The target is the FKBP-type prolyl isomerase domain of the 46 kDa FK506-binding nuclear protein from Spodoptera frugiperda. The site is a pocket lined with aromatic side chains and rimmed by loops, and the binder is a 119-residue nanobody.

Target sequence: GKVVMVYYEGRLKQNNKMFDNCVKGPGFKFRLGSKEVISGWDVGIAGMKVGGKRKIVCPPAMAYGAKGSPPVIPPNSTLVFEVDLKNVK

Starting nanobody sequence: EVQLVESGGGLVQAGGSLRLFCAASGFTVSFSAMAWLRQAPGKRREWVAIIDSNGDTYYAKSVKDRFTISRDNAKNTVSLQMNSLKPEDTAIYFCAKLVFISVSNYQSWGQGTQVTVSS

The predicted pose of the binder on its target:
């Protein structure tokens, strides 16, 4: 339920291509555990401490599944994130 | 806060060209996936061009080879060069920031800019 601010890089596991990042400014802000983000993030970021860094591997079921998010995220993509927790409010 | 302001729309004859601009604030376009979307009357909003965080570009089939998305990192802007315009390109065009970890992939967009292509 807490609001968190993170820096992150997201890559496709299959080819290591970056599809998203936030590494500058105040960070990406969301309410943890509230389904504002893909479920792999709500699960994978839980319990992190400020200043902590975590690699989160999201299988398709916890990301975009069989549909993907074309054209950038193919069907059945496993997503790999490097996440840096900058702040908790 | 993230803000996106579209400009450059107008009335143009079929076969003509137009360049749209999107001024971004609250984040840096050079590290973001950005998109142009459009919404014609009575139709769903659809993406037409995407530039990802690596600089790779993607186009909807209907606009491929006619539209070019680019960004100017120094001015923190994204633009859409639209060539060989057709009446079916008539729509409100929106600039959007893509966030693929969000359940809503298009995190923010502006008020849009109207493009009208006359025959």
């Amino acid at each position: 339920g807490k609001v968190v601010m993170v820096y992150y890089e997201g890559r496709l596991k299959q080819n290591n291509k970056m599809f998203d990042n936030c590494v500058k400014g105040p960070g990406f802000k969301f309410r943890l555990g509230s389904k504002e983000v893909i479920s792999g993030w709500d699960v994978g970021i839980a319990g992190m401490k400020v200043g902590g860094k975590r690699k989160i591997v999201c299988p398709p079921a916890m990301a975009y599944g069989a549909k993907g998010s074309p054209p950038v995220i193919p069907p059945n993509s496993t997503l790999v994130f490097e996440v840096d927790l900058k702040n908790v409010k | 806060e993230v803000q996106l302001v579209e400009s450059g729309g107008g009335l143009v004859q079929a076969g003509g060209s137009l360049r749209l601009f999107c001024a971004a604030s609250g984040f840096t376009v050079s590290f973001s996936a950005m998109a142009w979307l459009r919404q014609a009357p009575g139709k769903r909003r659809e993406w037409v061009a995407i530039i990802d965080s690596n600089g790779d570009t993607y186009y909807a089939k209907s606009v491929k080879d006619r539209f070019t998305i680019s960004r100017d990192n120094a001015k923190n802007t994204v633009s859409l060069q639209m060539n060989s315009l057709k009446p079916e390109d008539t729509a409100i065009y929106f600039c959007a920031k893509l966030v693929f970890i969000s359940v809503s992939n298009y995190q923010s967009w502006g008020q849009g800019t109207q493009v009208t292509v006359s025959s």

Numbering runs sequentially along each chain rather than by an antibody scheme. At the start, the nanobody's CDR3 loop places I101 among the target's Y8, F28, W41 and F81, while CDR2 meets the target's K17 and P71. All structures and effects on binding are computed from a model of the interface, and none is measured. Each candidate makes one replacement in the best design so far and is compared with it.

Problem: F100L shrinks a CDR3 side chain that rests against the target's F19, D20, S69, V72 and I73. How is the predicted favourability of binding affected?

Solution: It is essentially unaffected, and F100 stays. Leucine still touches F19 and V72 and keeps the backbone hydrogen bonds to the target's D20 and Y64, which apparently suffices.

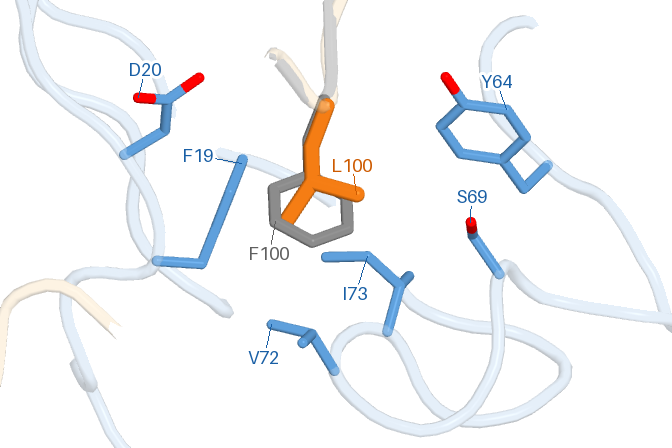
F100L, old side chain in gray and new in orange, with target residues including F19, D20 and V72 in blue. These views use one predicted model apiece and draw its polar contacts as dashes; the text goes by what most predictions agree on, which may be fewer bonds.

Problem: V99P puts proline in place of a CDR3 valine that touches the target's F28. What verdict describes the predicted consequence for binding?

Solution: Decline, so V99 stays. The model cannot place this candidate reliably, leaving its contacts unknown. Proline may restrict the backbone in a way this part of the loop tolerates poorly.

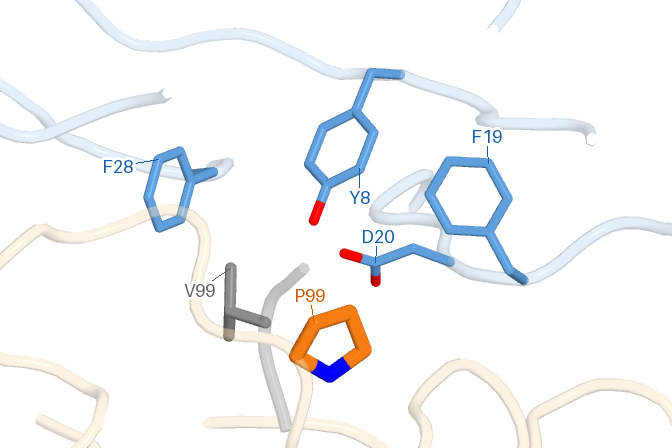
V99P laid onto the earlier design's pose, with the target's Y8, F19, D20 and F28.

Problem: S102L replaces a CDR3 serine whose backbone hydrogen-bonds to the target's Y64. Is the candidate predicted to lose affinity?

Solution: No, it gains predicted affinity, and S102L is carried forward. Leucine keeps the backbone bond and reaches the target's F28. Other contacts shift, with binder I101 gaining the target's V37 and binder F31 losing its bond to N21. Covering the nonpolar F28 ring is the likely benefit.

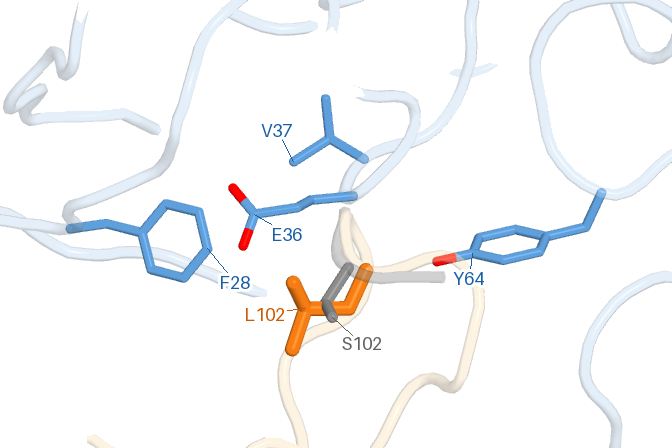
S102L beside the target's F28, E36, V37 and Y64.

Problem: F100K puts lysine where the binder's phenylalanine meets the target's F19, D20, S69, V72 and I73. What happens to the computed favourability of binding?

Solution: It goes down sharply, and F100 stays. No dependable bound arrangement emerges. Burying a charge among mostly nonpolar neighbours is probably costly, even with the acidic D20 nearby.

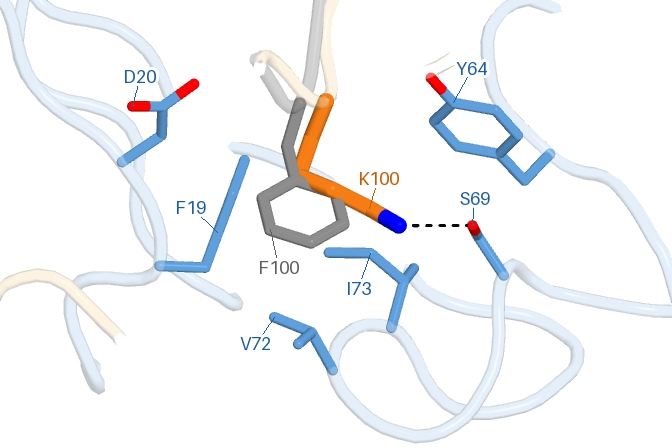
F100K among the target's F19, D20, V72 and I73.

Problem: F31Y adds a hydroxyl to a CDR1 ring that only grazes the target's K24. What is the expected effect on binding?

Solution: None, and F31 stays. Tyrosine merely brushes the target's N21 and K24, so the position seems too peripheral for the hydroxyl to matter.

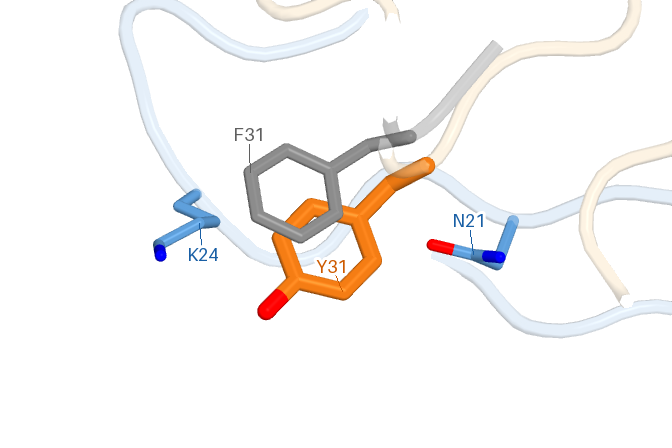
F31Y near the target's N21 and K24.

Problem: N105W replaces a CDR3 asparagine that lies against the target's Y64 and hydrogen-bonds to both Y64 and S69. Does the candidate lose modelled affinity?

Solution: Yes, modelled affinity is lost, and N105 stays. Tryptophan bonds to S69 and leans on the target's S69 and P70, but leaves Y64. Binder F100 also loses the target's I73, suggesting that the bulky ring disturbs the seating of the loop.

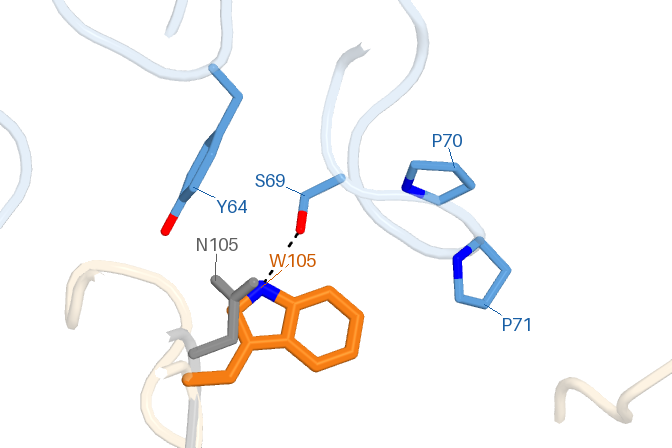
N105W with the target's Y64, S69, P70 and P71.

Problem: F100W enlarges the binder ring that contacts the target's F19, D20, S69, V72 and I73. How does the predicted favourability of binding respond?

Solution: It goes down, and F100 stays. Tryptophan keeps most of those neighbours, adds packing against the target's Y64 and hydrogen-bonds to S69. The contacts do not explain the decline, though the larger ring may be a strained fit.

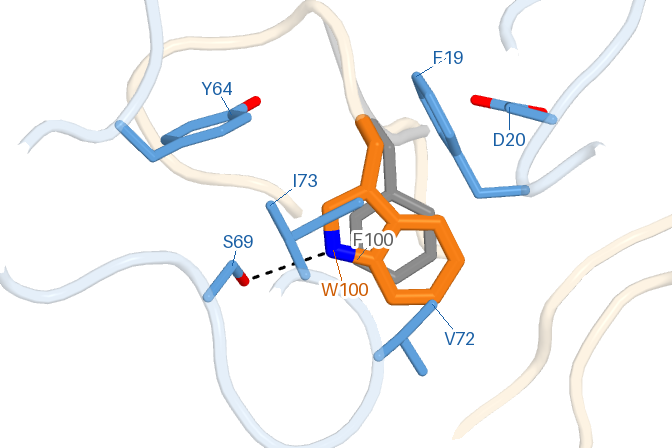
F100W among the target's F19, Y64, S69, V72 and I73.

Problem: Q107Y replaces a CDR3 glutamine in glancing contact with the target's F28. Which word sums up the predicted change in binding?

Solution: None, and Q107 stays. Tyrosine settles against F28, so a closer contact does not necessarily make a better design.

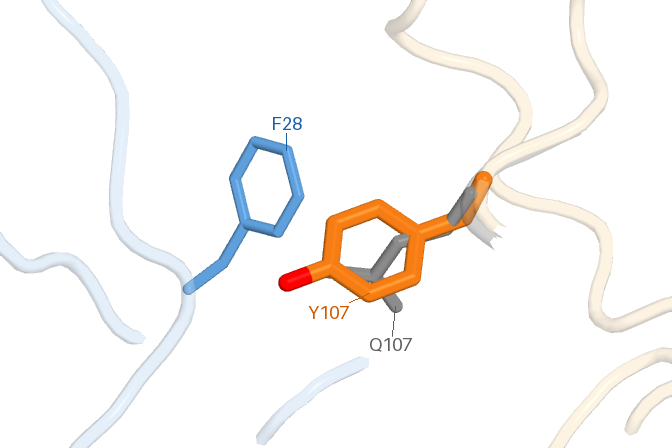
Q107Y beside the target's F28.

Problem: S53L replaces a CDR2 serine that scarcely reaches the target's F19, D20 and N21. Is a loss of affinity expected?

Solution: No, a gain is predicted, and S53L joins S102L in the best design so far. Leucine lies along the target's M18, F19 and D20, probably filling space that serine is too short to occupy.

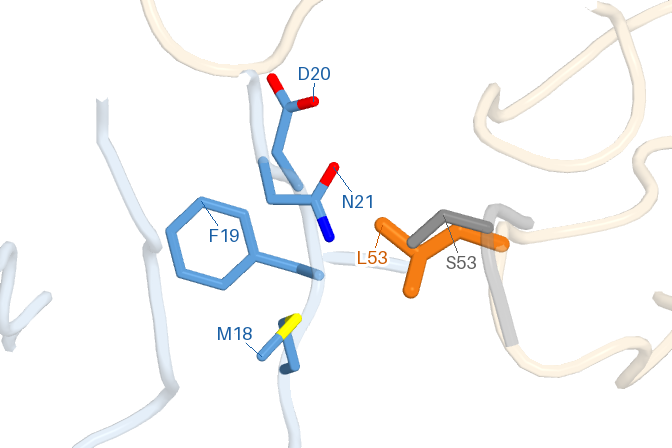
S53L alongside the target's M18, F19, D20 and N21.

Problem: V103P replaces a CDR3 valine that touches the target's V37 and shares a backbone-to-backbone hydrogen bond with E36. How is the computed favourability of binding affected?

Solution: It is about the same, and V103 stays. Proline, which has no backbone NH, loses that bond but rests against both E36 and V37, while the backbone of binder F100 regains a bond to the target's Y64. These changes may cancel out.

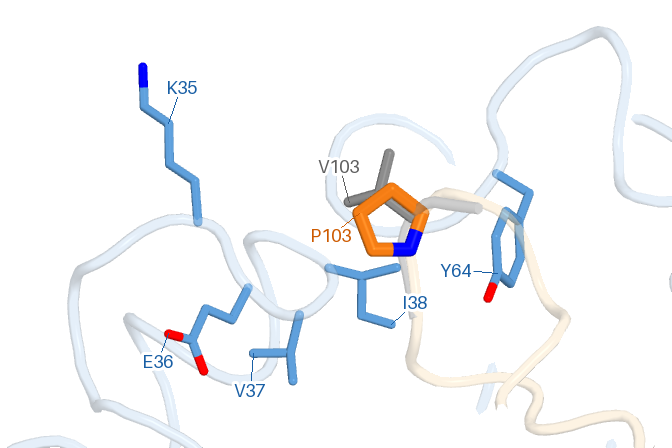
V103P with the target's K35, E36, V37, I38 and Y64.

Problem: V99T swaps a methyl for a hydroxyl in the binder valine that contacts the target's F28. What is the modelled consequence for binding?

Solution: Decline, and V99 stays. Threonine leaves F28 and only skims the target's D20 and Y64, while binder Y58 loses the target's V72. Since threonine and valine are similar in shape, nonpolar character seems to matter here.

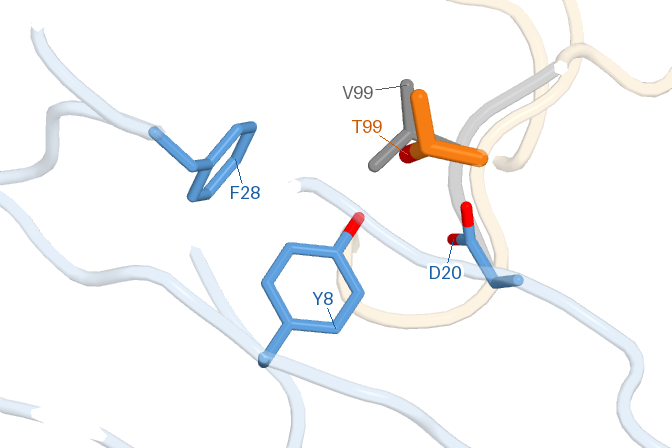
V99T near the target's Y8, D20 and F28.

Problem: L102S restores serine where the binder's leucine covers the target's F28 and bonds through its backbone to Y64. Does the candidate lose predicted affinity?

Solution: Yes, predicted affinity is lost, and L102 stays. Serine keeps the backbone bond but gives up F28, and nearby contacts rearrange. This supports the inference that the leucine side chain supplies the benefit, with or without S53L.

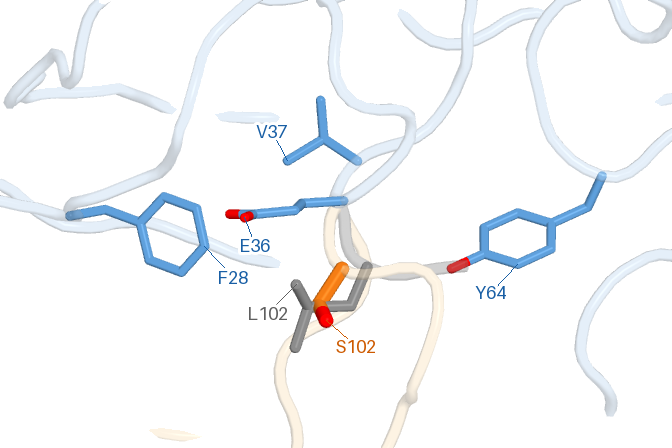
L102S beside the target's F28, E36, V37 and Y64.

Problem: N105P puts proline in place of the binder asparagine that touches the target's Y64 and hydrogen-bonds to Y64 and S69. What happens to the predicted favourability of binding?

Solution: It goes up greatly, and N105P is carried forward. Proline gives up the hydrogen bonds but stays against Y64. Binder F100 trades the target's S69 for Y64, and binder I50 gains the target's V72. Proline may hold CDR3 in a shape that suits the pocket, without the bulk of the tryptophan tried earlier.

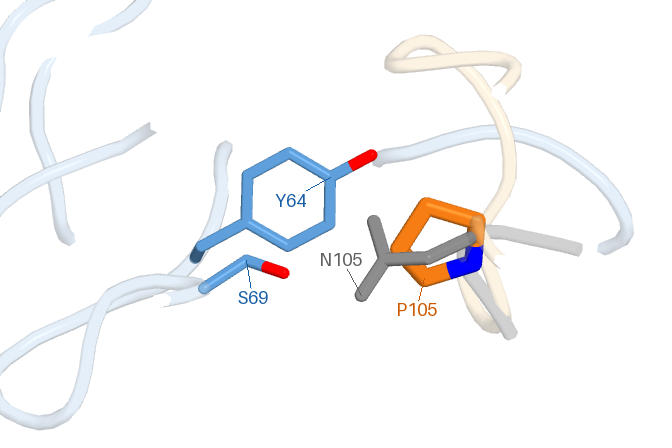
N105P with the target's Y64 and S69.

Problem: Y58V replaces a CDR2 tyrosine that hydrogen-bonds to the target's K17 and rests on P71 and V72. What verdict describes the expected effect on binding?

Solution: Decline, so Y58 stays. Valine reaches only P71 and is probably too short to span this patch. Binder N54 also loses its bond to the target's M18, and a new bond from binder Y106 to the backbone of the target's P70 apparently fails to compensate.

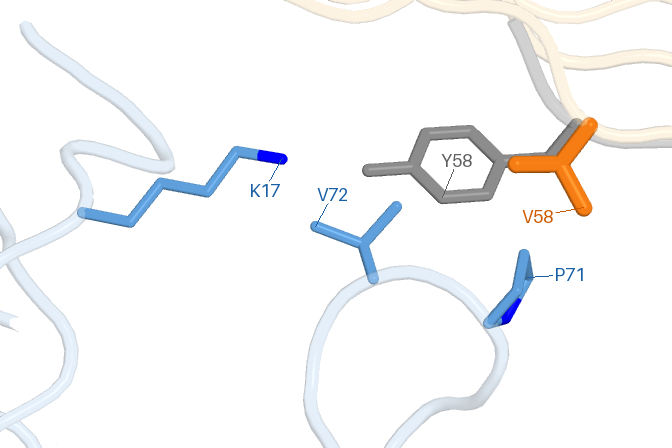
Y58V near the target's K17, P71 and V72.

Problem: Y58E puts glutamate in place of the same binder tyrosine, which bridges the target's K17, P71 and V72. Does computed affinity drop?

Solution: Yes, computed affinity is lost, and Y58 stays. Glutamate touches only P71 and forms no salt bridge with K17 despite its opposite charge. Together with the valine result, this suggests that the site suits a broad ring with a polar tip.

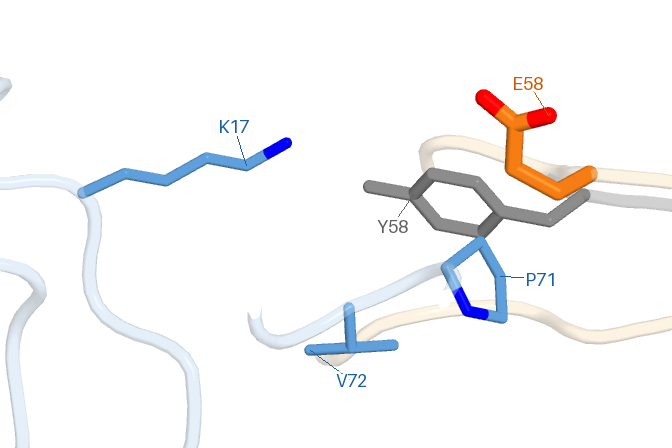
Y58E near the target's K17, P71 and V72.

Problem: F100Y adds a hydroxyl to the binder ring that now sits against the target's F19, Y64, V72 and I73. How is the modelled favourability of binding affected?

Solution: It hardly changes, and F100 stays. Tyrosine keeps those contacts, adding packing against the target's D20 and a backbone bond to Y64. The pocket seems to have room for a hydroxyl without rewarding it.

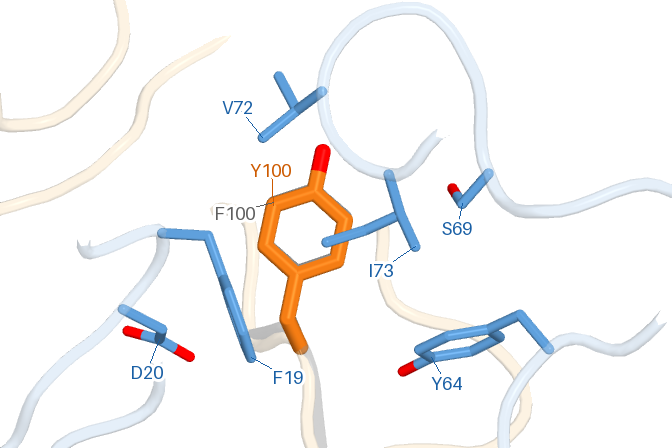
F100Y among the target's F19, D20, Y64, V72 and I73.

Problem: L53G removes the CDR2 side chain that lies along the target's M18, F19 and D20. What is the predicted consequence for binding?

Solution: Decline, and a large one, so L53 stays. Glycine makes no consistent contact with the target, and binder F100 loses its packing against the target's Y64. The emptied space is the likely cause, perhaps compounded by a more flexible CDR2.

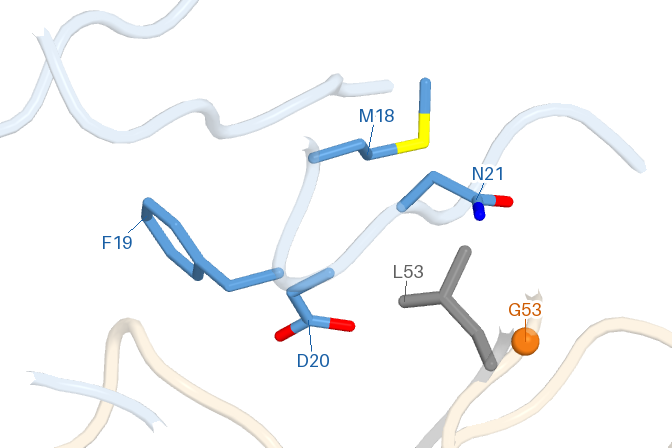
L53G alongside the target's M18, F19, D20 and N21.

Problem: N54S shortens a CDR2 residue that hydrogen-bonds to the backbone of the target's M18. Is the candidate expected to lose affinity?

Solution: No, predicted affinity is preserved, though with no gain N54 stays. Serine loses the bond and only brushes the target's K17, so that bond appears to contribute little.

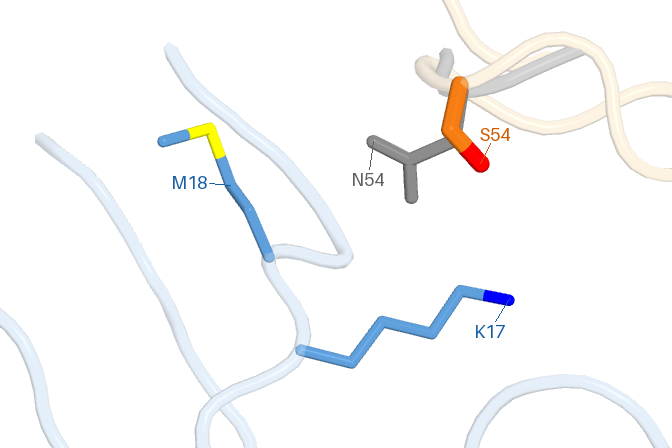
N54S beside the target's K17 and M18.

The best design overall carries S53L, S102L and N105P. It is predicted to bind far better than the starting nanobody, and its interface is modelled with confidence.

Final sequence: EVQLVESGGGLVQAGGSLRLFCAASGFTVSFSAMAWLRQAPGKRREWVAIIDLNGDTYYAKSVKDRFTISRDNAKNTVSLQMNSLKPEDTAIYFCAKLVFILVSPYQSWGQGTQVTVSS

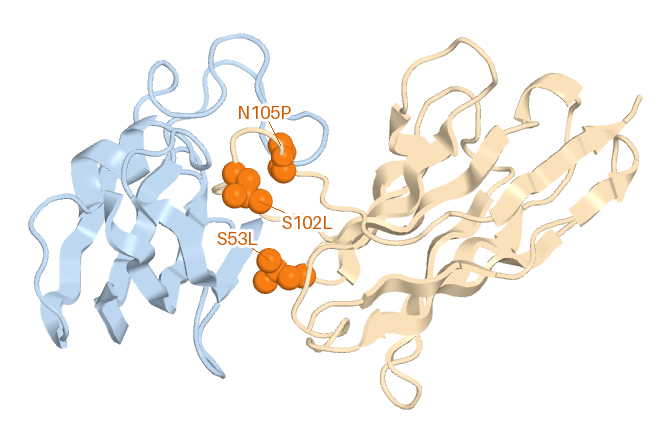
The whole final complex, target in pale blue and binder in pale orange, with the side chains changed by S53L, S102L and N105P as orange spheres.

The predictions favour a nonpolar CDR3 that fills this target's aromatic pocket. Binder I101 occupies the centre, although no candidate tests it. Position 100 suits phenylalanine, with leucine or tyrosine about as good. Valine at 99 and leucine at 102 cover the target's F28, and proline at 105, against the target's Y64, is much preferred to a hydrogen-bonding asparagine. The loop's backbone supplies hydrogen bonds to the target's D20, E36, I38 and Y64.

In CDR2, the predictions favour leucine at 53 against the target's M18, F19 and D20, and tyrosine at 58 spanning the target's K17, P71 and V72. Binder D52 and D56 form salt bridges with K17, and binder W47 and I50 rest on P71, all untested. Binder positions 31, 54, 103 and 107 each tolerate the one replacement tried, without benefit.

The binder choices to avoid, by these predictions, are lysine or tryptophan at 100, threonine or proline at 99, tryptophan at 105, very small residues at 53 or 102, and valine or glutamate at 58.